Designing a Minibinder for a Bacterial DUF4325 Domain

How does a small protein hold a surface that is greasy in the middle and charged around the edge? That is the problem this site on a bacterial DUF4325 domain-containing protein poses. The target's I87, V88 and Y91 offer an oily strip along a helix, K83, E86, D90 and E94 put charges beside it, and V48, T49, Q50, S51 and H54 add a mostly polar shoulder. A binder must bury the grease without stranding the polar groups or setting like charges together.

Nothing here is measured: the structures and the binding effects are all computational predictions.

Target sequence: MKEMKLFSLTTSFAENKDLARDLRINEIAPALKNGKDVILDFEGVQAVTQSFIHALLSGLFREQGAVVLDKIKFKNCNENVKKIIEIVVDYMQESIS

The starting binder, a 63-residue minibinder, meets this surface with its first and third helices and the loops beside them. F6, Y50, V53 and M57 cover I87, F61 reaches the shoulder, D10 pairs with K83, and R54 pairs with E94.

Starting binder sequence: SNLKGFTKEDLIEIAKELIEYGEENGLDIEKLKEEFKELLKNDATPEELYKFVRKLMKEIFEQ

Folding the sequences together gives this model.
């Protein structure tokens, strides 16, 4: 299991898509390839942009399919963060069909 | 046709952020901005706004 506390990297506003892409490539995807679940902990994060969430998750669903949702867990999301994650994930799921 | 709990106001704010992102990154989204203005002028339903948001995401993220 790989746990990532995003606040330490993003602070309260997670908007940096280059950071998100680096996290995806260097931390999330390798952990999934090793058969580990990934916990993304949003404690302290007040807002995220769609571009941040897209960059964080882009390609994972295409490479590993919808089963990725069972391997990636989103913890401590406020209501706004949760809505953004949901709409981006819905977009990505429909794009792989 | 499920809206998954998004209000009209949620979808408007999401679309504004996507448009701002496209503008900041120099993407050619002027037609999409015009379409958004027409949707607001015509008091678009949440379903219509949801479809528009997905169109924005496609144009912005699939380039």
């Amino acid at each position: 299991m790989k746990e990532m506390k995003l606040f330490s990297l993003t602070t309260s506003f997670a908007e940096n898509k280059d950071l998100a892409r680096d996290l995806r490539i260097n931390e999330i995807a390798p952990a999934l390839k090793n058969g580990k679940d990934v916990i993304l902990d949003f404690e302290g994060v007040q807002a995220v942009t769609q571009s941040f969430i897209h960059a964080l998750l882009s390609g994972l669903f295409r490479e590993q399919g919808a089963v990725v949702l069972d391997k990636i867990k989103f913890k401590n999301c406020n209501e706004n963060v949760k809505k953004i994650i949901e709409i981006v994930v819905d977009y990505m799921q429909e794009s792989i069909s | 046709s499920n809206l998954k709990g998004f209000t009209k106001e949620d979808l408007i704010e999401i679309a504004k952020e996507l448009i701002e992102y496209g503008e900041e990154n120099g993407l050619d989204i002027e037609k999409l901005k015009e379409e958004f203005k027409e949707l607001l002028k015509n008091d678009a339903t949440p379903e219509e706004l949801y479809k528009f948001v997905r169109k924005l995401m496609k144009e912005i993220f699939e380039q």

Each mutant is compared with the template, the best design so far.

1. Q: On the starting template, what do L18F/R54E do, one swap in helix 1 and the other in helix 3? A: The mutant is expected to be a weaker binder, and the template stays. In the template, L18 lies against the target's Q50, while R54 forms a salt bridge with E94. The mutant's modelled placement is too uncertain to read new contacts. A likely reason is charge, since E54 would bring a negative group towards E94, but the share due to F18 is unknown.

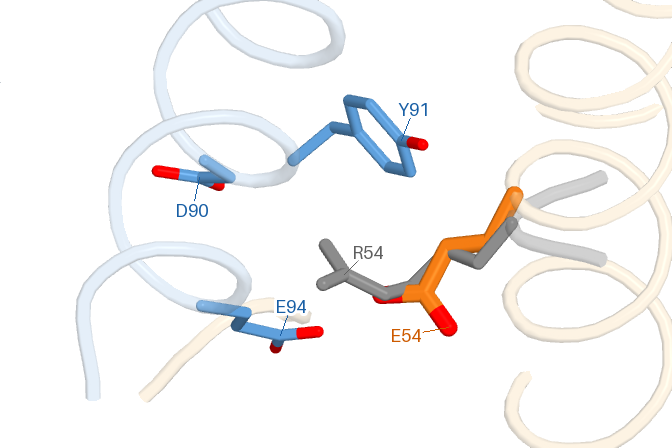
Binder swap R54E near the target's D90, Y91 and E94, with the old side chain gray, the new one orange and the target's residues blue. Only one of the repeated predictions is pictured each time, with dashes for its possible hydrogen bonds; only those that persist from model to model count as bonds in the text.

2. Q: What if the same arginine becomes methionine, with a second swap in helix 1, E17Q/R54M? A: Predicted binding is greatly improved, and this mutant becomes the template. M54 gives up the salt bridge but rests against the target's I87, Y91 and E94. Q17 keeps a hydrogen bond to Q50 and loses its packing there and on T49. Methionine's oily chain probably suits I87 and Y91, though the pair does not show which swap matters more.

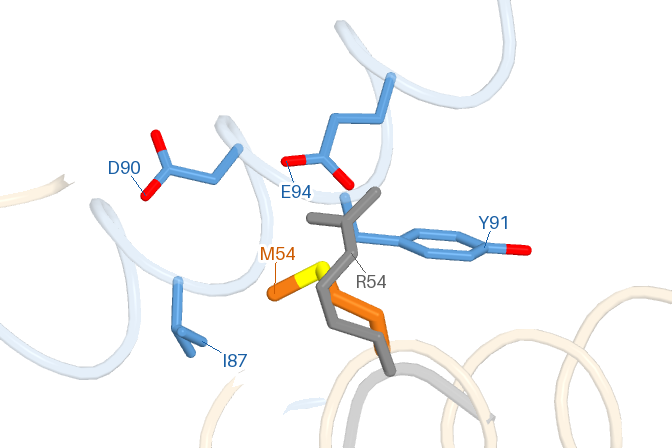
Binder swap R54M beside the target's I87, D90, Y91 and E94.

3. Q: Next come Y21E/K58H, in helices 1 and 3. How does the model judge them? A: This mutant is expected to enhance affinity, and it is the new template. Y21 only leans on the target's S51. E21 sits against T49, and its side chain hydrogen-bonds to the backbone of Q50 and S51 and to the S51 side chain. H58 now stacks against Y91, which K58 hardly meets. A carboxylate plausibly suits this polar shoulder, but the credit is shared.

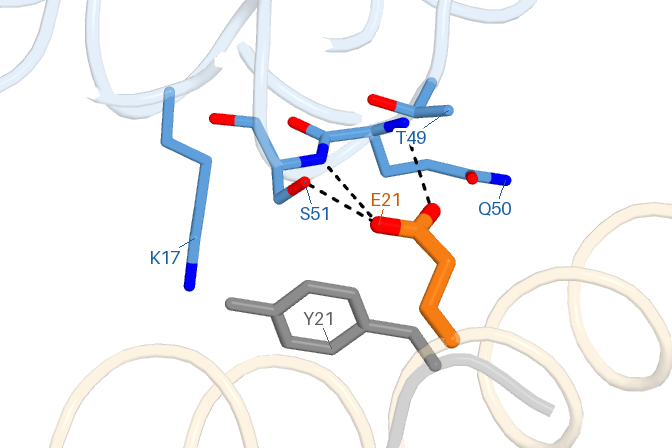
Binder swap Y21E at the target's K17, T49, Q50 and S51.

4. Q: Does histidine serve at two contact positions, E21H/F61H? A: A large predicted loss follows, so the template is kept. H21 merely grazes the target's K17, Q50 and S51, and E21's hydrogen bonds are gone. H61 gains a hydrogen bond to Q50 and still touches H54, but loses F61's packing on Q50, S51 and Y91. Histidine is smaller and more polar than phenylalanine, which may be part of the cost.

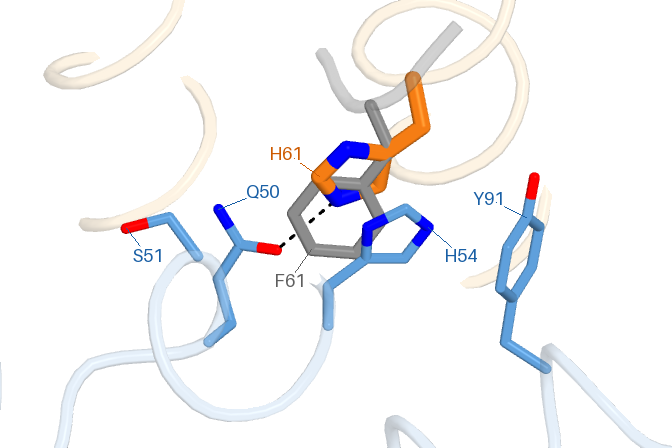
Binder swap F61H facing the target's Q50, S51, H54 and Y91.

5. Q: What happens when two glutamates go in, F6E in the first loop and Q17E in helix 1? A: The model makes this mutant less likely to bind, and the template stands. F6 covers the target's E86 and I87, whereas E6 ends up close to E86 with the same charge. E17 keeps the hydrogen bond to Q50. Repulsion at E86 is a reasonable suspect, although Q17E may also contribute.

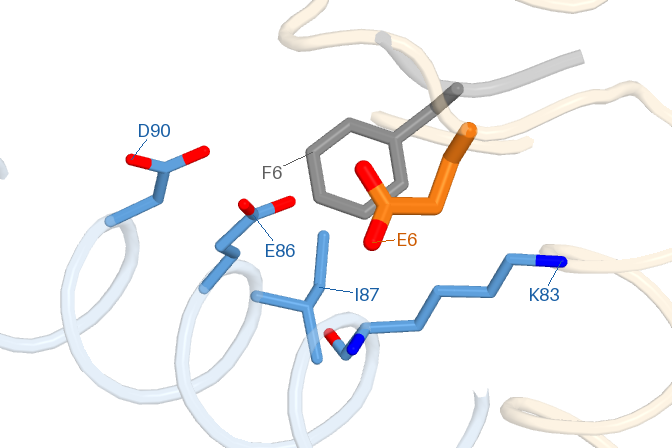
Binder swap F6E near the target's K83, E86, I87 and D90.

6. Q: How does the surface receive M57E/E62D, at the end of helix 3 and in the loop after it? A: Predicted binding is sharply reduced, and the template does not change. M57 lies on the target's I87, V88 and Y91. E57 instead hydrogen-bonds to H54 and Y91 and touches Y91 and S95, while D62 loses E62's hydrogen bond to Y91. A charged group is probably a poor substitute on the oily strip, but the whole binder also shifts, so the comparison is loose.

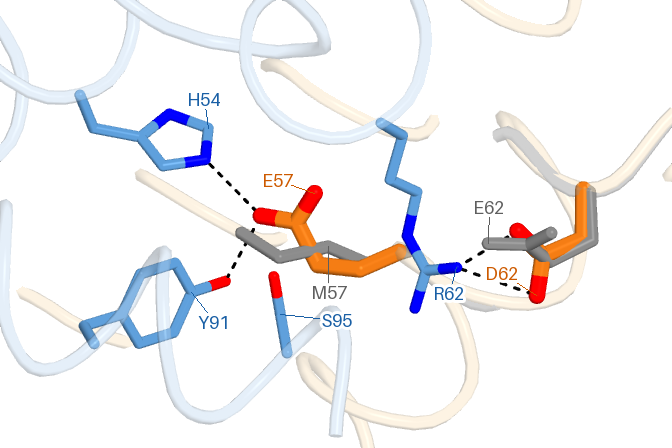
Binder swaps M57E and E62D near the target's H54, R62, Y91 and S95, with the old binder laid onto the new pose.

7. Q: What do L18G/K51R do, one swap removing a side chain from helix 1 and the other exchanging one positive residue for another in helix 3? A: The mutant is expected to be a stronger binder, and it becomes the template. G18 keeps only a faint touch on the target's Q50, where L18 packed. R51 forms a salt bridge with E94, while K51 had no lasting contact. Opposite charges make R51 a plausible contributor, but nothing separates it from G18.

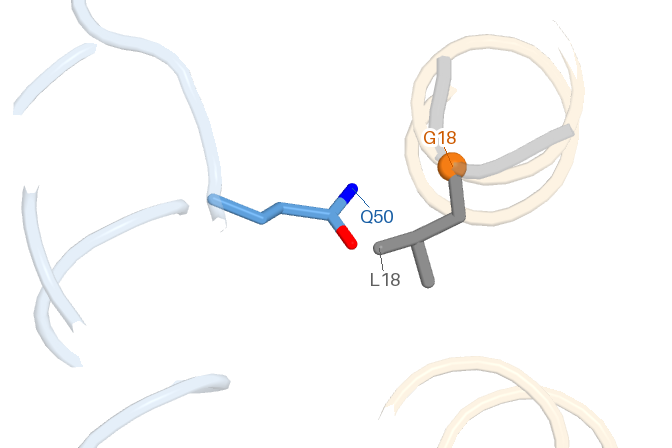
Binder swap L18G at the target's Q50.

8. Q: Are small trims tolerated, L11A in helix 1 and E62D in the last loop? A: The model predicts a large drop in binding, and the template remains. L11 only brushes the target's I87, and A11 does not reach it. D62 loses E62's hydrogen bond to Y91, perhaps because aspartate is shorter. These modest changes do not fully explain so large a loss.

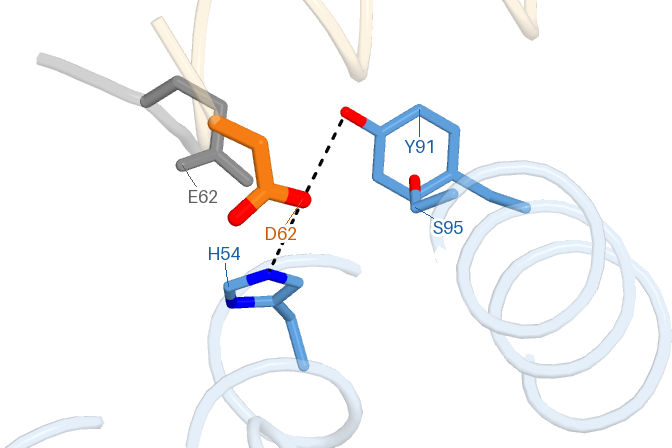
Binder swap E62D near the target's H54, Y91 and S95.

9. Q: Can one greasy residue stand in for another, as in F6L/M57I? A: Not here: affinity is expected to be reduced, and the template holds. L6 keeps all of F6's contacts, with the target's K83, E86 and I87. I57 still meets I87 and Y91 but loses V88, and nearby F61 also loses V88 and Y91. Isoleucine's shorter, branched shape may cover this strip less well than methionine, though L6 could also matter.

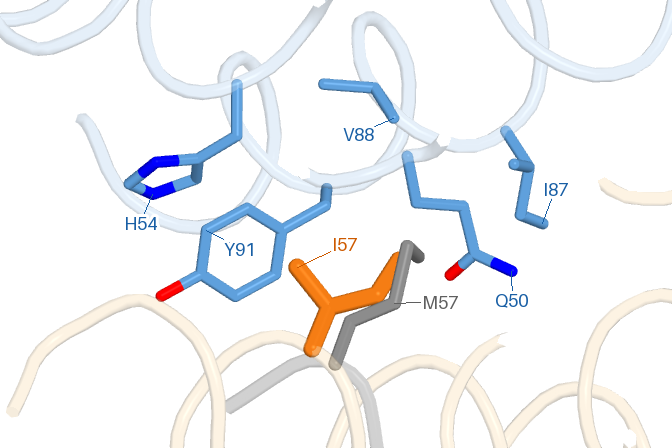
Binder swap M57I over the target's Q50, H54, I87, V88 and Y91.

10. Q: In helix 1, what follows from I14S/G18Y, one side chain shrinking and the other growing? A: A severe predicted loss, and the template is unchanged. In the template, I14 rests on the target's I87 and its backbone hydrogen-bonds to Q50, while G18 sits lightly by Q50. The mutant has no reliable modelled placement, so its contacts cannot be compared. Small, polar serine is a likely poor match for I87, and a bulky Y18 may add to the trouble.

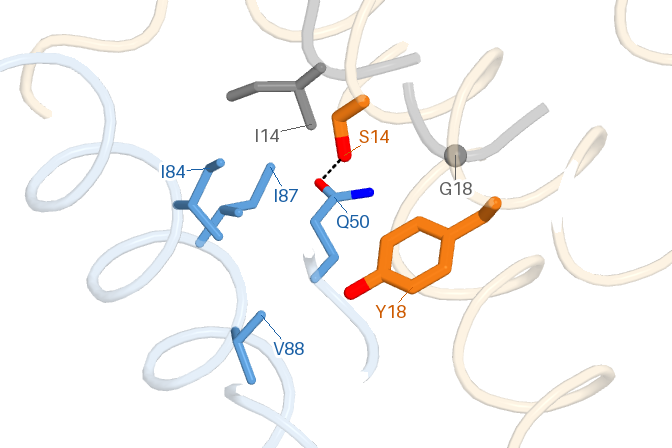
Binder swaps I14S and G18Y near the target's Q50, I84, I87 and V88.

11. Q: What does one added hydroxyl do in F61Y, alongside L11V? A: Predicted binding is reduced, so the template carries on. Y61 gains a hydrogen bond to the backbone of the target's S51 and stays against S51 and H54, but loses F61's packing on Q50, V88 and Y91. H58 loses its contacts with Y91 too. The more polar ring may suit the greasy side of this pocket less well; V11 simply loses a faint touch on I87.

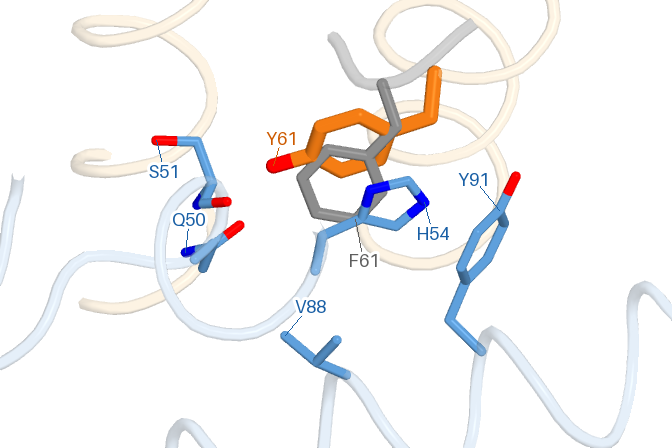
Binder swap F61Y among the target's Q50, S51, H54, V88 and Y91.

12. Q: Is glutamine a fair replacement in both helices, E21Q/Y50Q? A: The mutant is expected to be a much weaker binder, and the template stays in place. Q21 keeps its hydrogen bonds to the target's S51 but loses the one to the backbone of Q50 and the packing on T49 and Q50. At position 50, the binder's tyrosine rests on I87 and hydrogen-bonds to D90 and E94; its glutamine only skims D90. Losing the aromatic ring probably hurts, but both swaps give up contacts.

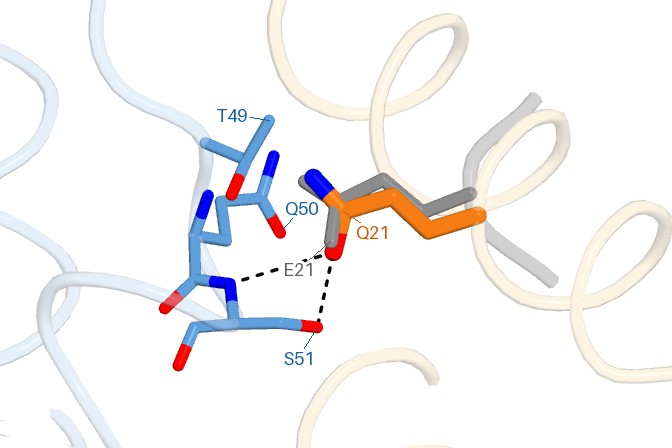
Binder swap E21Q at the target's T49, Q50 and S51.

13. Q: What comes of K4I/D10E, a charge removed from the first loop and an acid lengthened in helix 1? A: Predicted binding is essentially unchanged, and the template is retained. K4 has no lasting contact in this template, and neither does I4. E10 keeps both the packing and the salt bridge with the target's K83, as expected when the negative charge is preserved.

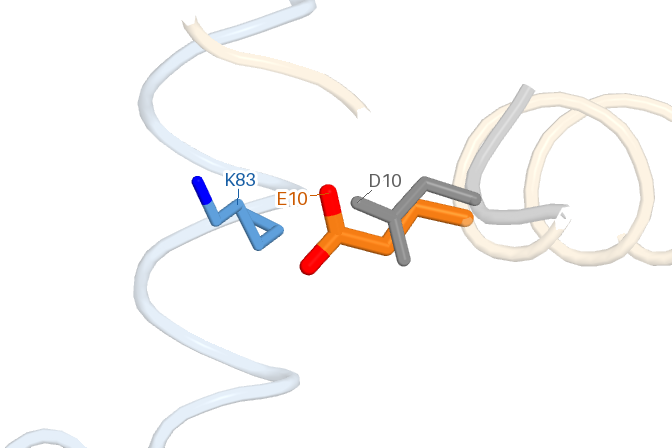
Binder swap D10E facing the target's K83.

14. Q: How do two loop swaps fare, F6Q/E62Y? A: The model sees no real difference, so the template does not move. Q6 loses F6's packing on the target's K83, E86 and I87, but its side chain hydrogen-bonds to E86 and to the backbone of K83. Y62 trades a hydrogen bond to Y91 for packing on H54 and Y91. New contacts may offset the old ones in each case, though the pair could also hide opposite effects.

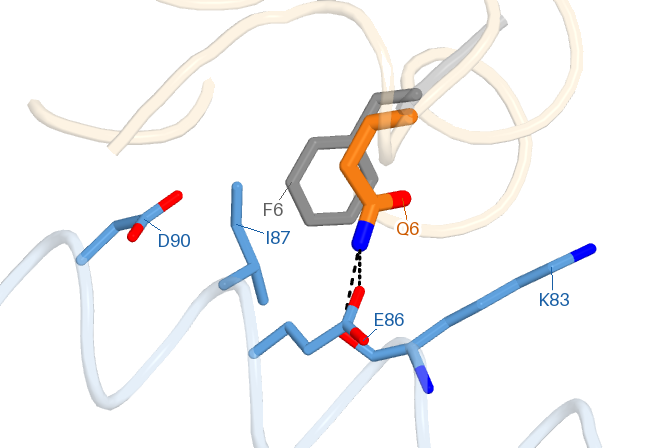
Binder swap F6Q near the target's K83, E86, I87 and D90.

15. Q: In helix 1, what do Q17F/E21N do at the polar shoulder? A: This mutant is less likely to bind, by the model, and the template survives. Q17 hydrogen-bonds to the target's Q50 and to the backbone of V48; F17 loses both and packs on F13, V48 and T49. N21 keeps T49 and a hydrogen bond to S51 but loses those to the backbone of Q50 and S51. Phenylalanine cannot replace side-chain hydrogen bonds, a plausible part of the loss.

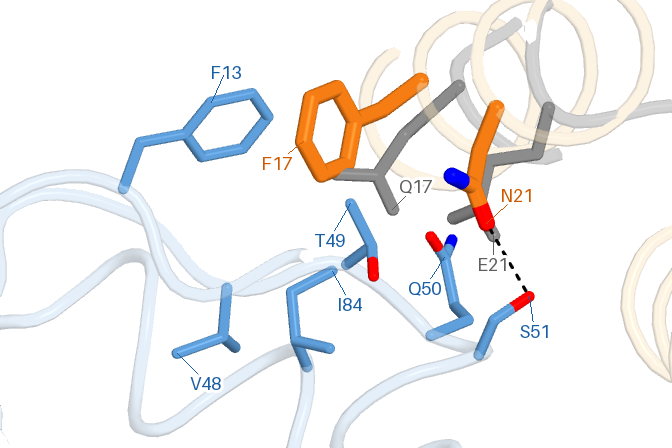
Binder swaps Q17F and E21N near the target's F13, V48, T49, Q50, S51 and I84.

16. Q: What do two tyrosines bring, L11Y in helix 1 and R51Y in helix 3? A: Predicted affinity stays about level, and the template is kept. Y11 still only brushes the target's I87. Y51 loses R51's salt bridge with E94 and finds no lasting contact, while the binder's L3 now packs on I87 and D90. That gain may compensate, but the contacts do not settle it.

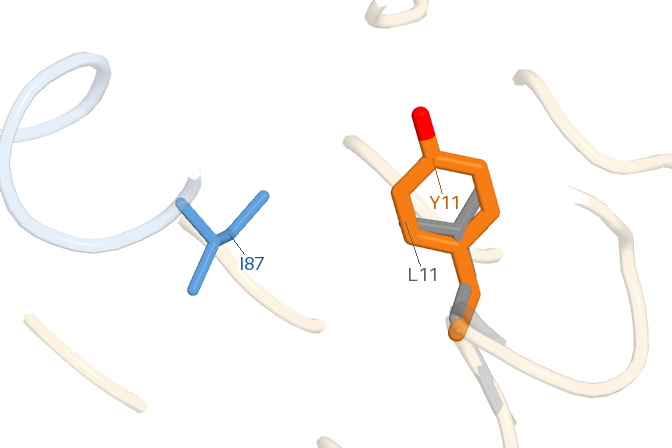
Binder swap L11Y beside the target's I87.

The best design overall is therefore the mutant from paragraph 7, which carries E17Q/R54M, Y21E/K58H and L18G/K51R together. It is predicted to bind far better than the starting binder.

Final binder sequence: SNLKGFTKEDLIEIAKQGIEEGEENGLDIEKLKEEFKELLKNDATPEELYRFVMKLMHEIFEQ

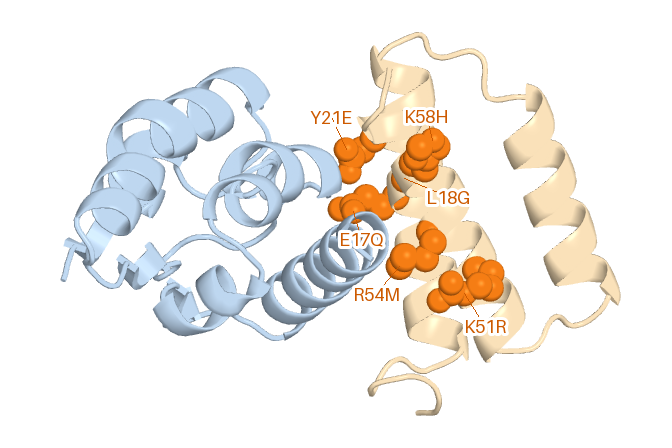
The whole final complex, with the target pale blue, the binder pale orange and the side chains that differ from the start shown as orange spheres.

So what does this target want from a binder? The predictions favor grease over I87, V88 and Y91: M54, M57 and F61, with I14, Y50 and V53 alongside. Every change tried at 14, 50, 57 or 61 comes with a predicted loss, though always beside a second swap. V53 is never tested.

At the polar shoulder, they favor side chains that hydrogen-bond: Q17 and E21. Histidine, glutamine and asparagine at 21 all appear in weaker mutants. At 18, glycine is in the best design, while both mutants with an aromatic there lose.

Around the edge, charge should oppose charge. An acid at 10 suits K83, and aspartate and glutamate look interchangeable there. R51 can pair with E94, yet losing that pair in R51Y costs nothing clear. Glutamate is best avoided at 6, near E86, and at 54, near E94. Position 6 otherwise seems adaptable, since glutamine passes there in one pair. At 62, glutamate is the safe choice: aspartate appears in two much weaker mutants, and tyrosine in one that holds level.

Because the swaps are tested in pairs, these are leanings, not proofs, and whether the design truly binds remains unknown.